Designing a nanobody against an LprI family lysozyme inhibitor

The site on this gammaproteobacterial LprI family protein posed a problem of chemical matching. Its largely helical surface set acidic and basic side chains among hydrocarbon ones, and a binder covering it had to accommodate each as water was displaced. All structures and outcomes here came from computation, and none from an assay.

Target: MRATLAFIICMLLVQHAFADSHALRAEEKECGEHMSYKRISSCFSALYIKADQELNDQYSRLSNSIDAENRSNLVTAQRLWVKFREADCLFSEPRKESDHIVSSGHSICLTRRTLDRLEQLENYNVKKGCNGCAW

Starting nanobody: EVQLAESGGGLVEPGGSLRLSCAASGRTSDIYGMGWGRQAPGKQRELVATILESGITLYVDSVKGRFTISRDNAKNTVYLQMNSLKPEDTAVYYCNARWFYGDIPLEQSWGQGTQVTVSS

Backbone model:
Amino acid sequence: MRATLAFIICMLLVQHAFADSHALRAEEKECGEHMSYKRISSCFSALYIKADQELNDQYSRLSNSIDAENRSNLVTAQRLWVKFREADCLFSEPRKESDHIVSSGHSICLTRRTLDRLEQLENYNVKKGCNGCAW
Amino acid sequence: EVQLAESGGGLVEPGGSLRLSCAASGRTSDIYGMGWGRQAPGKQRELVATILESGITLYVDSVKGRFTISRDNAKNTVYLQMNSLKPEDTAVYYCNARWFYGDIPLEQSWGQGTQVTVSS
Repeated sequence: MRATLAFIICMLLVQHAFADSHALRAEEKECGEHMSYKRISSCFSALYIKADQELNDQYSRLSNSIDAENRSNLVTAQRLWVKFREADCLFSEPRKESDHIVSSGHSICLTRRTLDRLEQLENYNVKKGCNGCAW
Repeated sequence: EVQLAESGGGLVEPGGSLRLSCAASGRTSDIYGMGWGRQAPGKQRELVATILESGITLYVDSVKGRFTISRDNAKNTVYLQMNSLKPEDTAVYYCNARWFYGDIPLEQSWGQGTQVTVSS
């Protein structure tokens, strides 16, 4: 009974980690299928909030699984990446005065960058059983 | 650490308005985003609005068009203007800050909460 319960919990945790990014990518595709920019923008804004929370959860899991030196490097990388995400999306989605279109492109860009980073952080976790193997 | 203090909650009739405030203090230079979450009775806490360092605002569908998040950087204060309030908006509202601190991996701080009640 204890071994069976632990086995089930382990399988659920692994599947949950992969499903999180895959589930969010499915929502991203659905957001892009709306017929108007207003609906697309609203969908991506809500999706960004979810994706950012999931990214921070994955960041915490990764941070807790590595030693202090590698954690310090991860902290530095993630701080720079957060600033990169905003700056890159400001560049790639240029704004126009009084134009909500700039806002629409921003939420799409922020969501896509956030999902890309989530997948990067999840990839490091795929190397389980070897603390720091990806580094 | 970052400390968050909310204010502005209360009782309001459907269709009414409230403005919530959240003052951040402590190591505010480590903050990279702020927002508002809410927790209705028997429900999980949900983040409903976020404002980025760039000033871009993002909302969940249930509040978009009715709620407006804004920030006064000189005062380290974030506001939530809530208009056209509905009974389903009844919840404890929490200020949220996303930040990094040393080797602490958890990057969210929540305030103590302020009650918003929408009923006749």

Residues are numbered sequentially along each chain, without an antibody numbering scheme. All changes were in the nanobody, and each variant was compared with the parent sequence, the best design up to that round.

Round 1. S54D/L58V changed CDR2, where Ser54 hydrogen-bonded to target Glu86 and Leu58 lay against target Ser45, Tyr48, Ile49 and Ser107. The variant's affinity was estimated to be lower than the parent's. No reliable complex emerged. Aspartate may have repelled Glu86, or valine may have been too short for its surface.

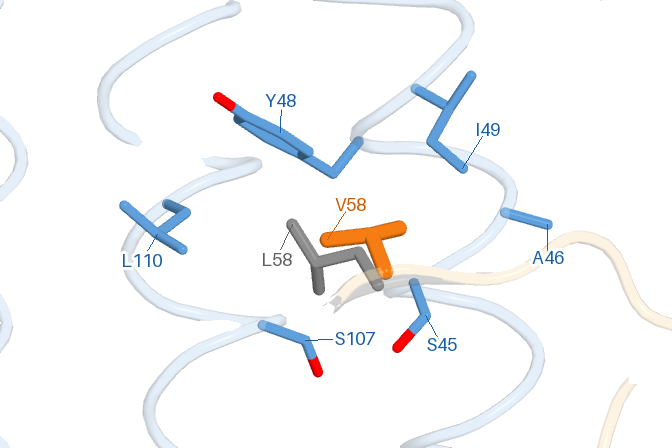
L58V overlaid on the earlier pose near Ser45, Tyr48 and Ile49, with the old side chain gray, the new one orange and target residues blue. The close-ups each come from a single predicted structure, whose polar contacts are dashed; the discussion ignores those that don't recur across predictions.

Round 2. E53R reversed a CDR2 charge. Glu53 had formed a salt bridge with target Lys83 and a backbone hydrogen bond to target Glu86, whose like charge lay close by. Weaker binding was computed, with an uncertain pose. Arginine plausibly turned the attraction to Lys83 into repulsion.

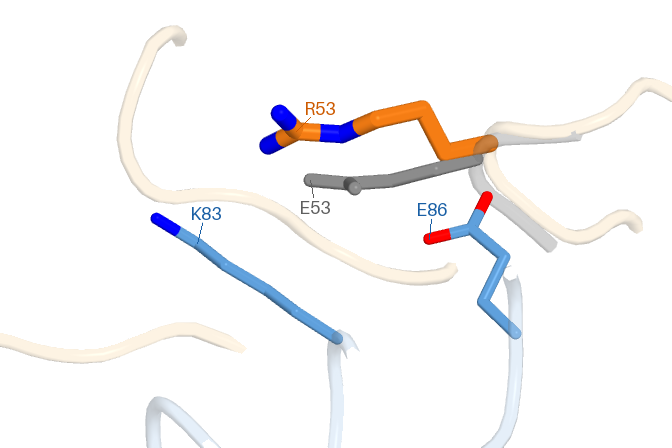
E53R beside target Lys83 and Glu86.

Round 3. Y32L/L52K replaced CDR1 Tyr32, which touched target Val82, and CDR2 Leu52, which rested against target Tyr48, Glu86 and Leu110. The prediction was far worse, and the nanobody could not be placed with confidence. Burying lysine's charge between Tyr48 and Leu110 could be costly, though Y32L may have contributed.

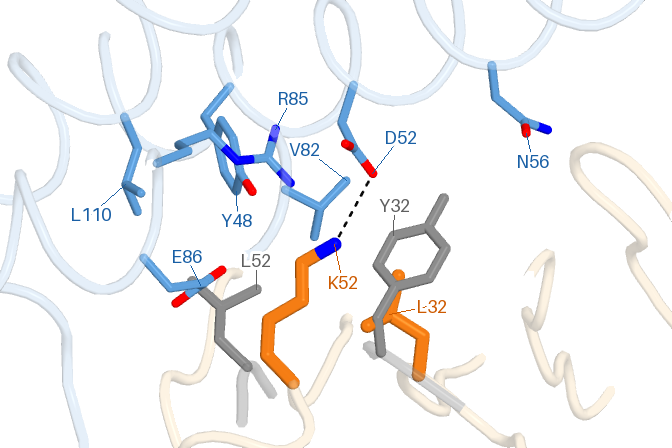
L52K and Y32L with target Tyr48, Val82, Glu86 and Leu110.

Round 4. L58N put an amide in place of the leucine facing target Ser45, Tyr48, Ile49 and Ser107. Predicted binding held about steady, so the parent was kept. Asn58 hydrogen-bonded to both serines while still touching Tyr48 and Ile49. These polar contacts apparently offset the lost hydrocarbon surface.

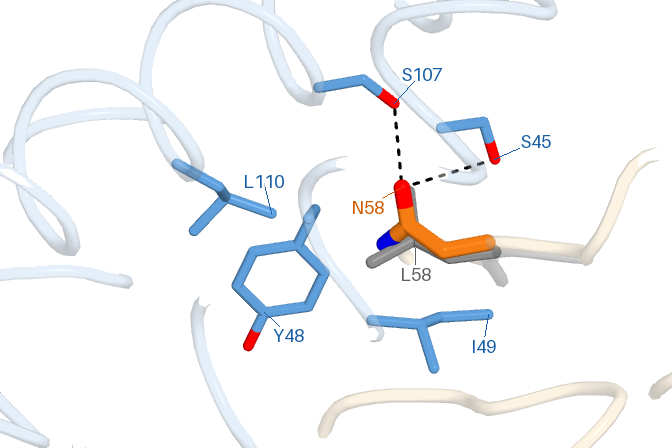
L58N among target Ser45, Tyr48, Ile49 and Ser107.

Round 5. E53Y/S54K replaced both Glu53, the partner of target Lys83, and Ser54, which hydrogen-bonded to target Glu86. Affinity was estimated to exceed the parent's, and both changes were carried forward. The salt bridge was gone, but the backbone from Tyr53 through Ile56 now hydrogen-bonded to Glu86, and Lys54 lay along target Glu86, Ala87 and Leu90. Removing a negative charge and adding a positive one probably helped the loop close around the carboxylate, although the two effects could not be separated.

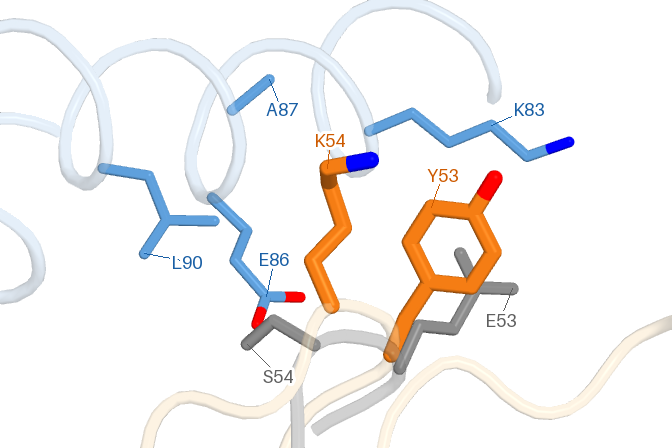
S54K and E53Y near target Lys83, Glu86, Ala87 and Leu90.

Round 6. I56T/L106M altered CDR2 Ile56, which contacted target Glu86, Leu90, His106 and Leu110, and CDR3 Leu106, which touched target Asn56. Computation indicated weaker binding. Thr56 added side-chain hydrogen bonds to Glu86 and His106 but lost both leucine contacts, while Met106 also reached target Tyr59. The new bonds may not have repaid the lost packing.

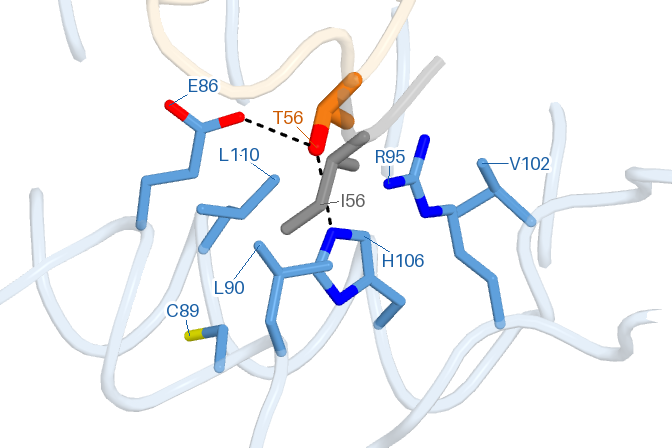
I56T with target Glu86, Leu90, His106 and Leu110.

Round 7. Y32N shortened Tyr32, which in the current parent touched target Val82 and hydrogen-bonded to target Asp52 and Asn56. The variant was predicted to be worse. Asn32 retained only the Val82 contact. Its amide probably suited that nonpolar neighbor poorly without the hydrogen bonds to compensate.

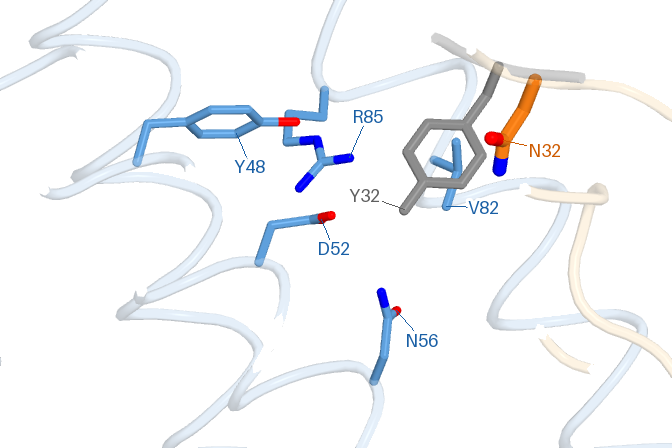
Y32N near target Asp52, Asn56 and Val82.

Round 8. Y53F/R98L removed the hydroxyl of Tyr53, whose backbone bonded to target Glu86, and the charge of CDR3 Arg98, which formed a salt bridge with target Asp52. Predicted binding was far lower, with no dependable pose. Since phenylalanine could keep a backbone bond, leaving Asp52 unpaired was the likelier cause, though it was not tested alone.

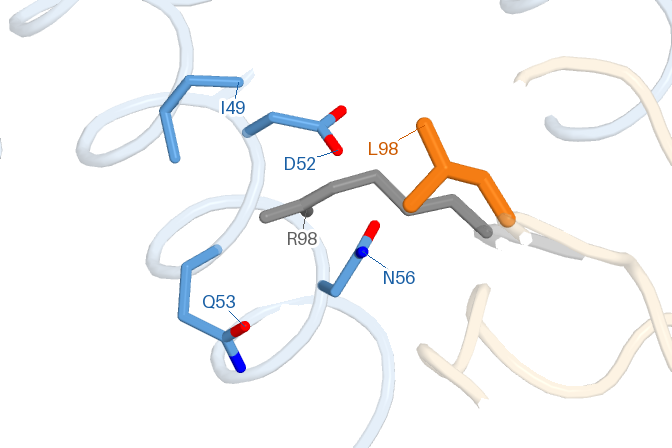
R98L overlaid on the earlier pose near target Ile49, Asp52 and Asn56.

Round 9. L58N was tried in the current parent, where Leu58 met target Ser45, Tyr48, Ser107 and Leu110. Its estimated affinity was close to the parent's, and leucine stayed. Asn58 again bonded to both serines. Nanobody Tyr59 gained a backbone bond to target Ala46, while contacts with target Ser42 and Gln53 were lost, suggesting an even trade.

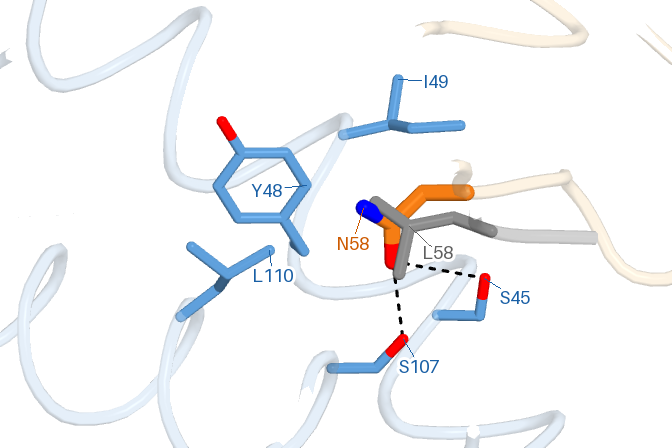
L58N beside target Ser45, Tyr48, Ser107 and Leu110.

Round 10. L52Q/D103N replaced Leu52, seated against target Tyr48, Glu86 and Leu110, and CDR3 Asp103, which only grazed target Arg71 and Val75. Much weaker binding was computed, and the pose was unreliable. As in round 3, a polar residue at position 52 may have disrupted hydrophobic packing, but loss of the charge near Arg71 could also have mattered.

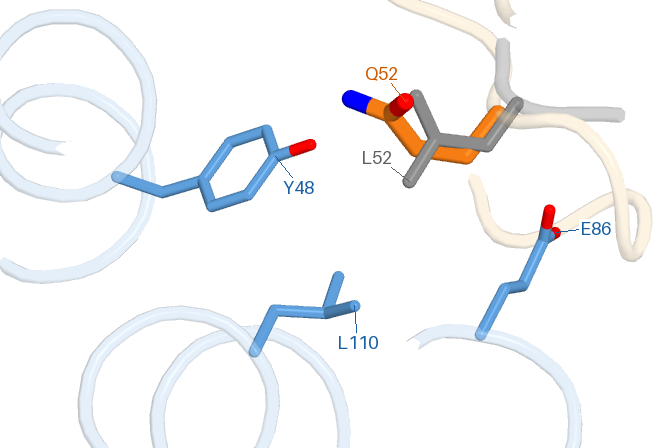
L52Q overlaid on the earlier pose with target Tyr48, Glu86 and Leu110.

Round 11. I56S/L106M again exchanged Ile56, which lay against target Glu86, Leu90, His106 and Leu110, and Leu106, beside target Asn56. The prediction was better, and this variant became the parent. Ser56 hydrogen-bonded to target Glu86, Arg95 and His106, and Met106 touched target Asn56, Tyr59 and Gln78. Because round 6 shared the methionine, the difference between these variants lay in serine versus threonine. Lacking threonine's methyl group, serine perhaps fitted the polar cluster more easily and so engaged Arg95. Methionine's own contribution remained unknown.

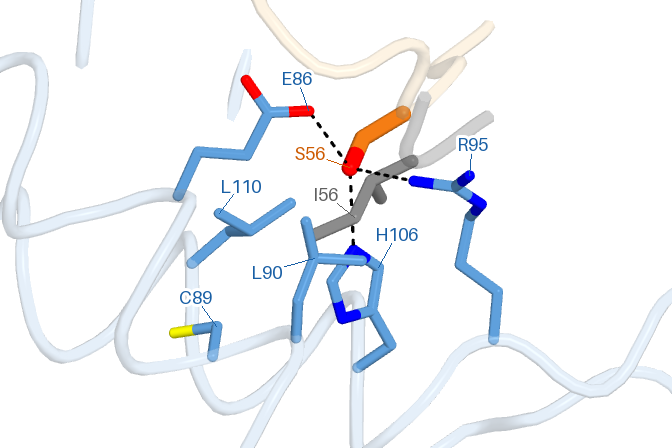
I56S with target Glu86, Arg95 and His106.

Round 12. K54D reversed the charge of Lys54, which lay along target Glu86 and Leu90 and made backbone bonds to Glu86 and Arg95. Predicted binding fell sharply, and no trustworthy complex was obtained. This single change supported the suspicion from round 1 that a carboxylate here repelled Glu86. Aspartate also lacked lysine's long hydrocarbon stem for covering Leu90.

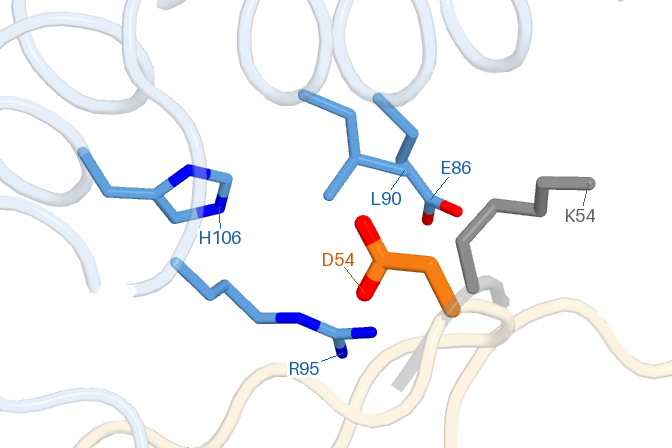
K54D near target Glu86, Leu90 and Arg95.

Round 13. Y32N/D103P changed Tyr32, next to target Val82, and Asp103, in slight contact with target Arg71, Ser72 and Val75. Affinity was estimated to be far below the parent's, and the binding geometry was uncertain. Y32N had been unfavorable alone, and proline may have added to the loss by restricting the CDR3 backbone.

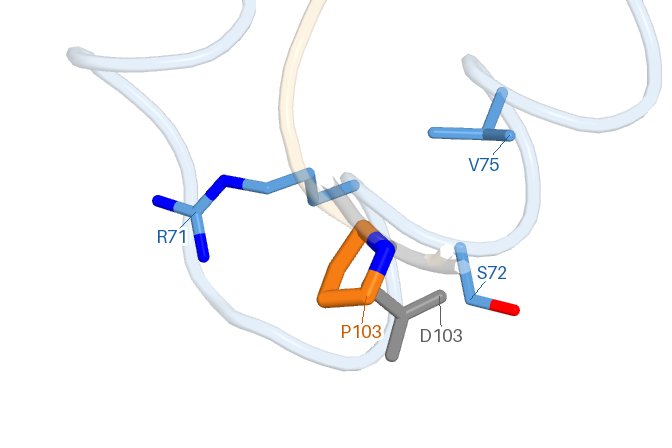
D103P beside target Arg71, Ser72 and Val75.

Round 14. Y32V substituted a small branched side chain for Tyr32, whose contact in this parent was target Val82. Tighter binding was computed, and the change was retained. Val32 kept that contact, while in CDR3 Gly102 gained a backbone bond to target Arg79 and Asp103 settled against target Ser72. Unlike asparagine, valine offered Val82 a nonpolar partner, and its compactness may have let CDR3 shift.

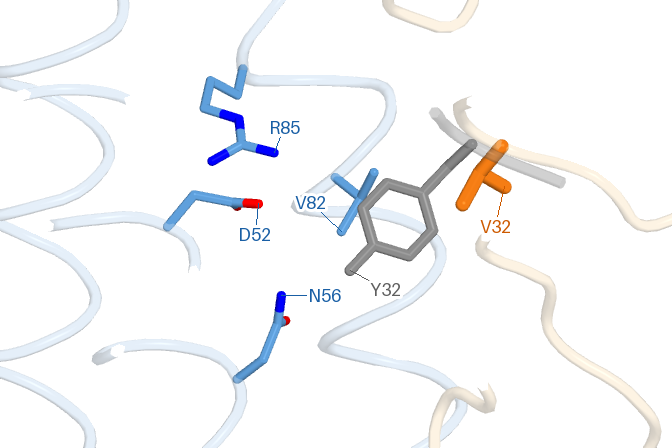
Y32V near target Asp52, Asn56 and Val82.

Round 15. G55D/F100V replaced CDR2 Gly55, whose backbone bonded to target Glu86, and CDR3 Phe100, which spanned target Val75, Gln78, Arg79 and Val82. The prediction was far worse. Asp55 lost the backbone bond, Val100 touched only Arg79, and nanobody Asp103 and Pro105 lost contacts too. Either charge repulsion at Glu86 or removal of the broad aromatic ring could have been responsible.

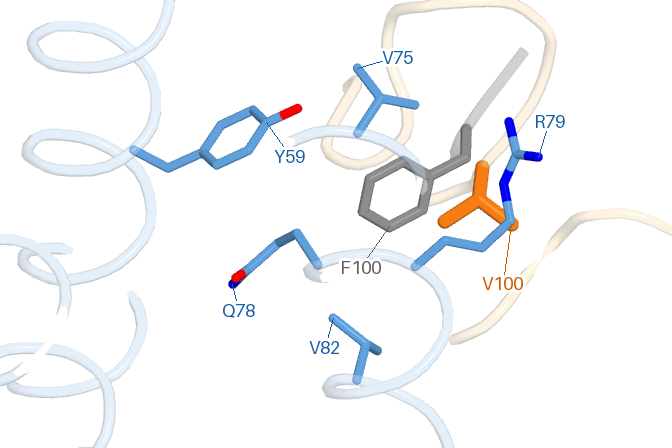
F100V with target Val75, Gln78, Arg79 and Val82.

The best design was that of round 14, carrying Y32V/E53Y/S54K/I56S/L106M. It was predicted to bind far better than the starting nanobody, with a confidently modelled interface.

Final nanobody: EVQLAESGGGLVEPGGSLRLSCAASGRTSDIVGMGWGRQAPGKQRELVATILYKGSTLYVDSVKGRFTISRDNAKNTVYLQMNSLKPEDTAVYYCNARWFYGDIPMEQSWGQGTQVTVSS

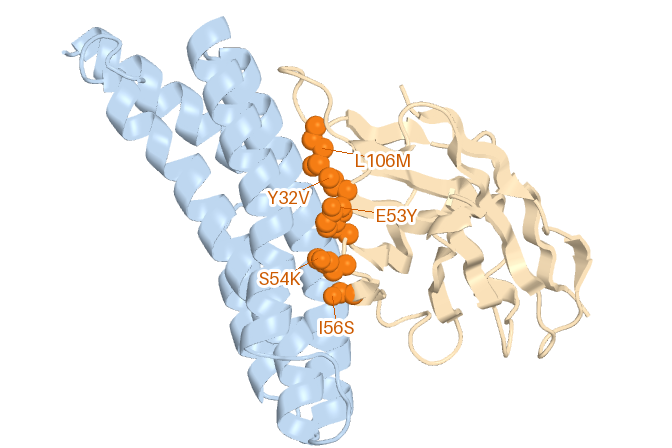
The final complex, with the target pale blue, the nanobody pale orange and side chains that differ from the start as orange spheres.

The predictions favored a binder that surrounded target Glu86 with backbone hydrogen bonds from positions 53 to 56. The preferred loop had Tyr53 against target Lys83, Lys54 over target Leu90, glycine at 55 and a small hydroxyl at 56 reaching target Arg95 and His106. They also favored compact, nonpolar valine at 32 against target Val82, whereas position 58 accepted leucine or asparagine.

Evidence from paired changes further suggested keeping hydrophobic Leu52 against target Tyr48 and Leu110, positive Arg98 opposite target Asp52, and aromatic Phe100 across the helix bearing target Val75 and Val82. The clearest choices to avoid were aspartate at 54, arginine at 53 and asparagine at 32. Polar residues at 52, aspartate at 55, threonine at 56 and proline at 103 were also suspect, though each was tested only alongside another change.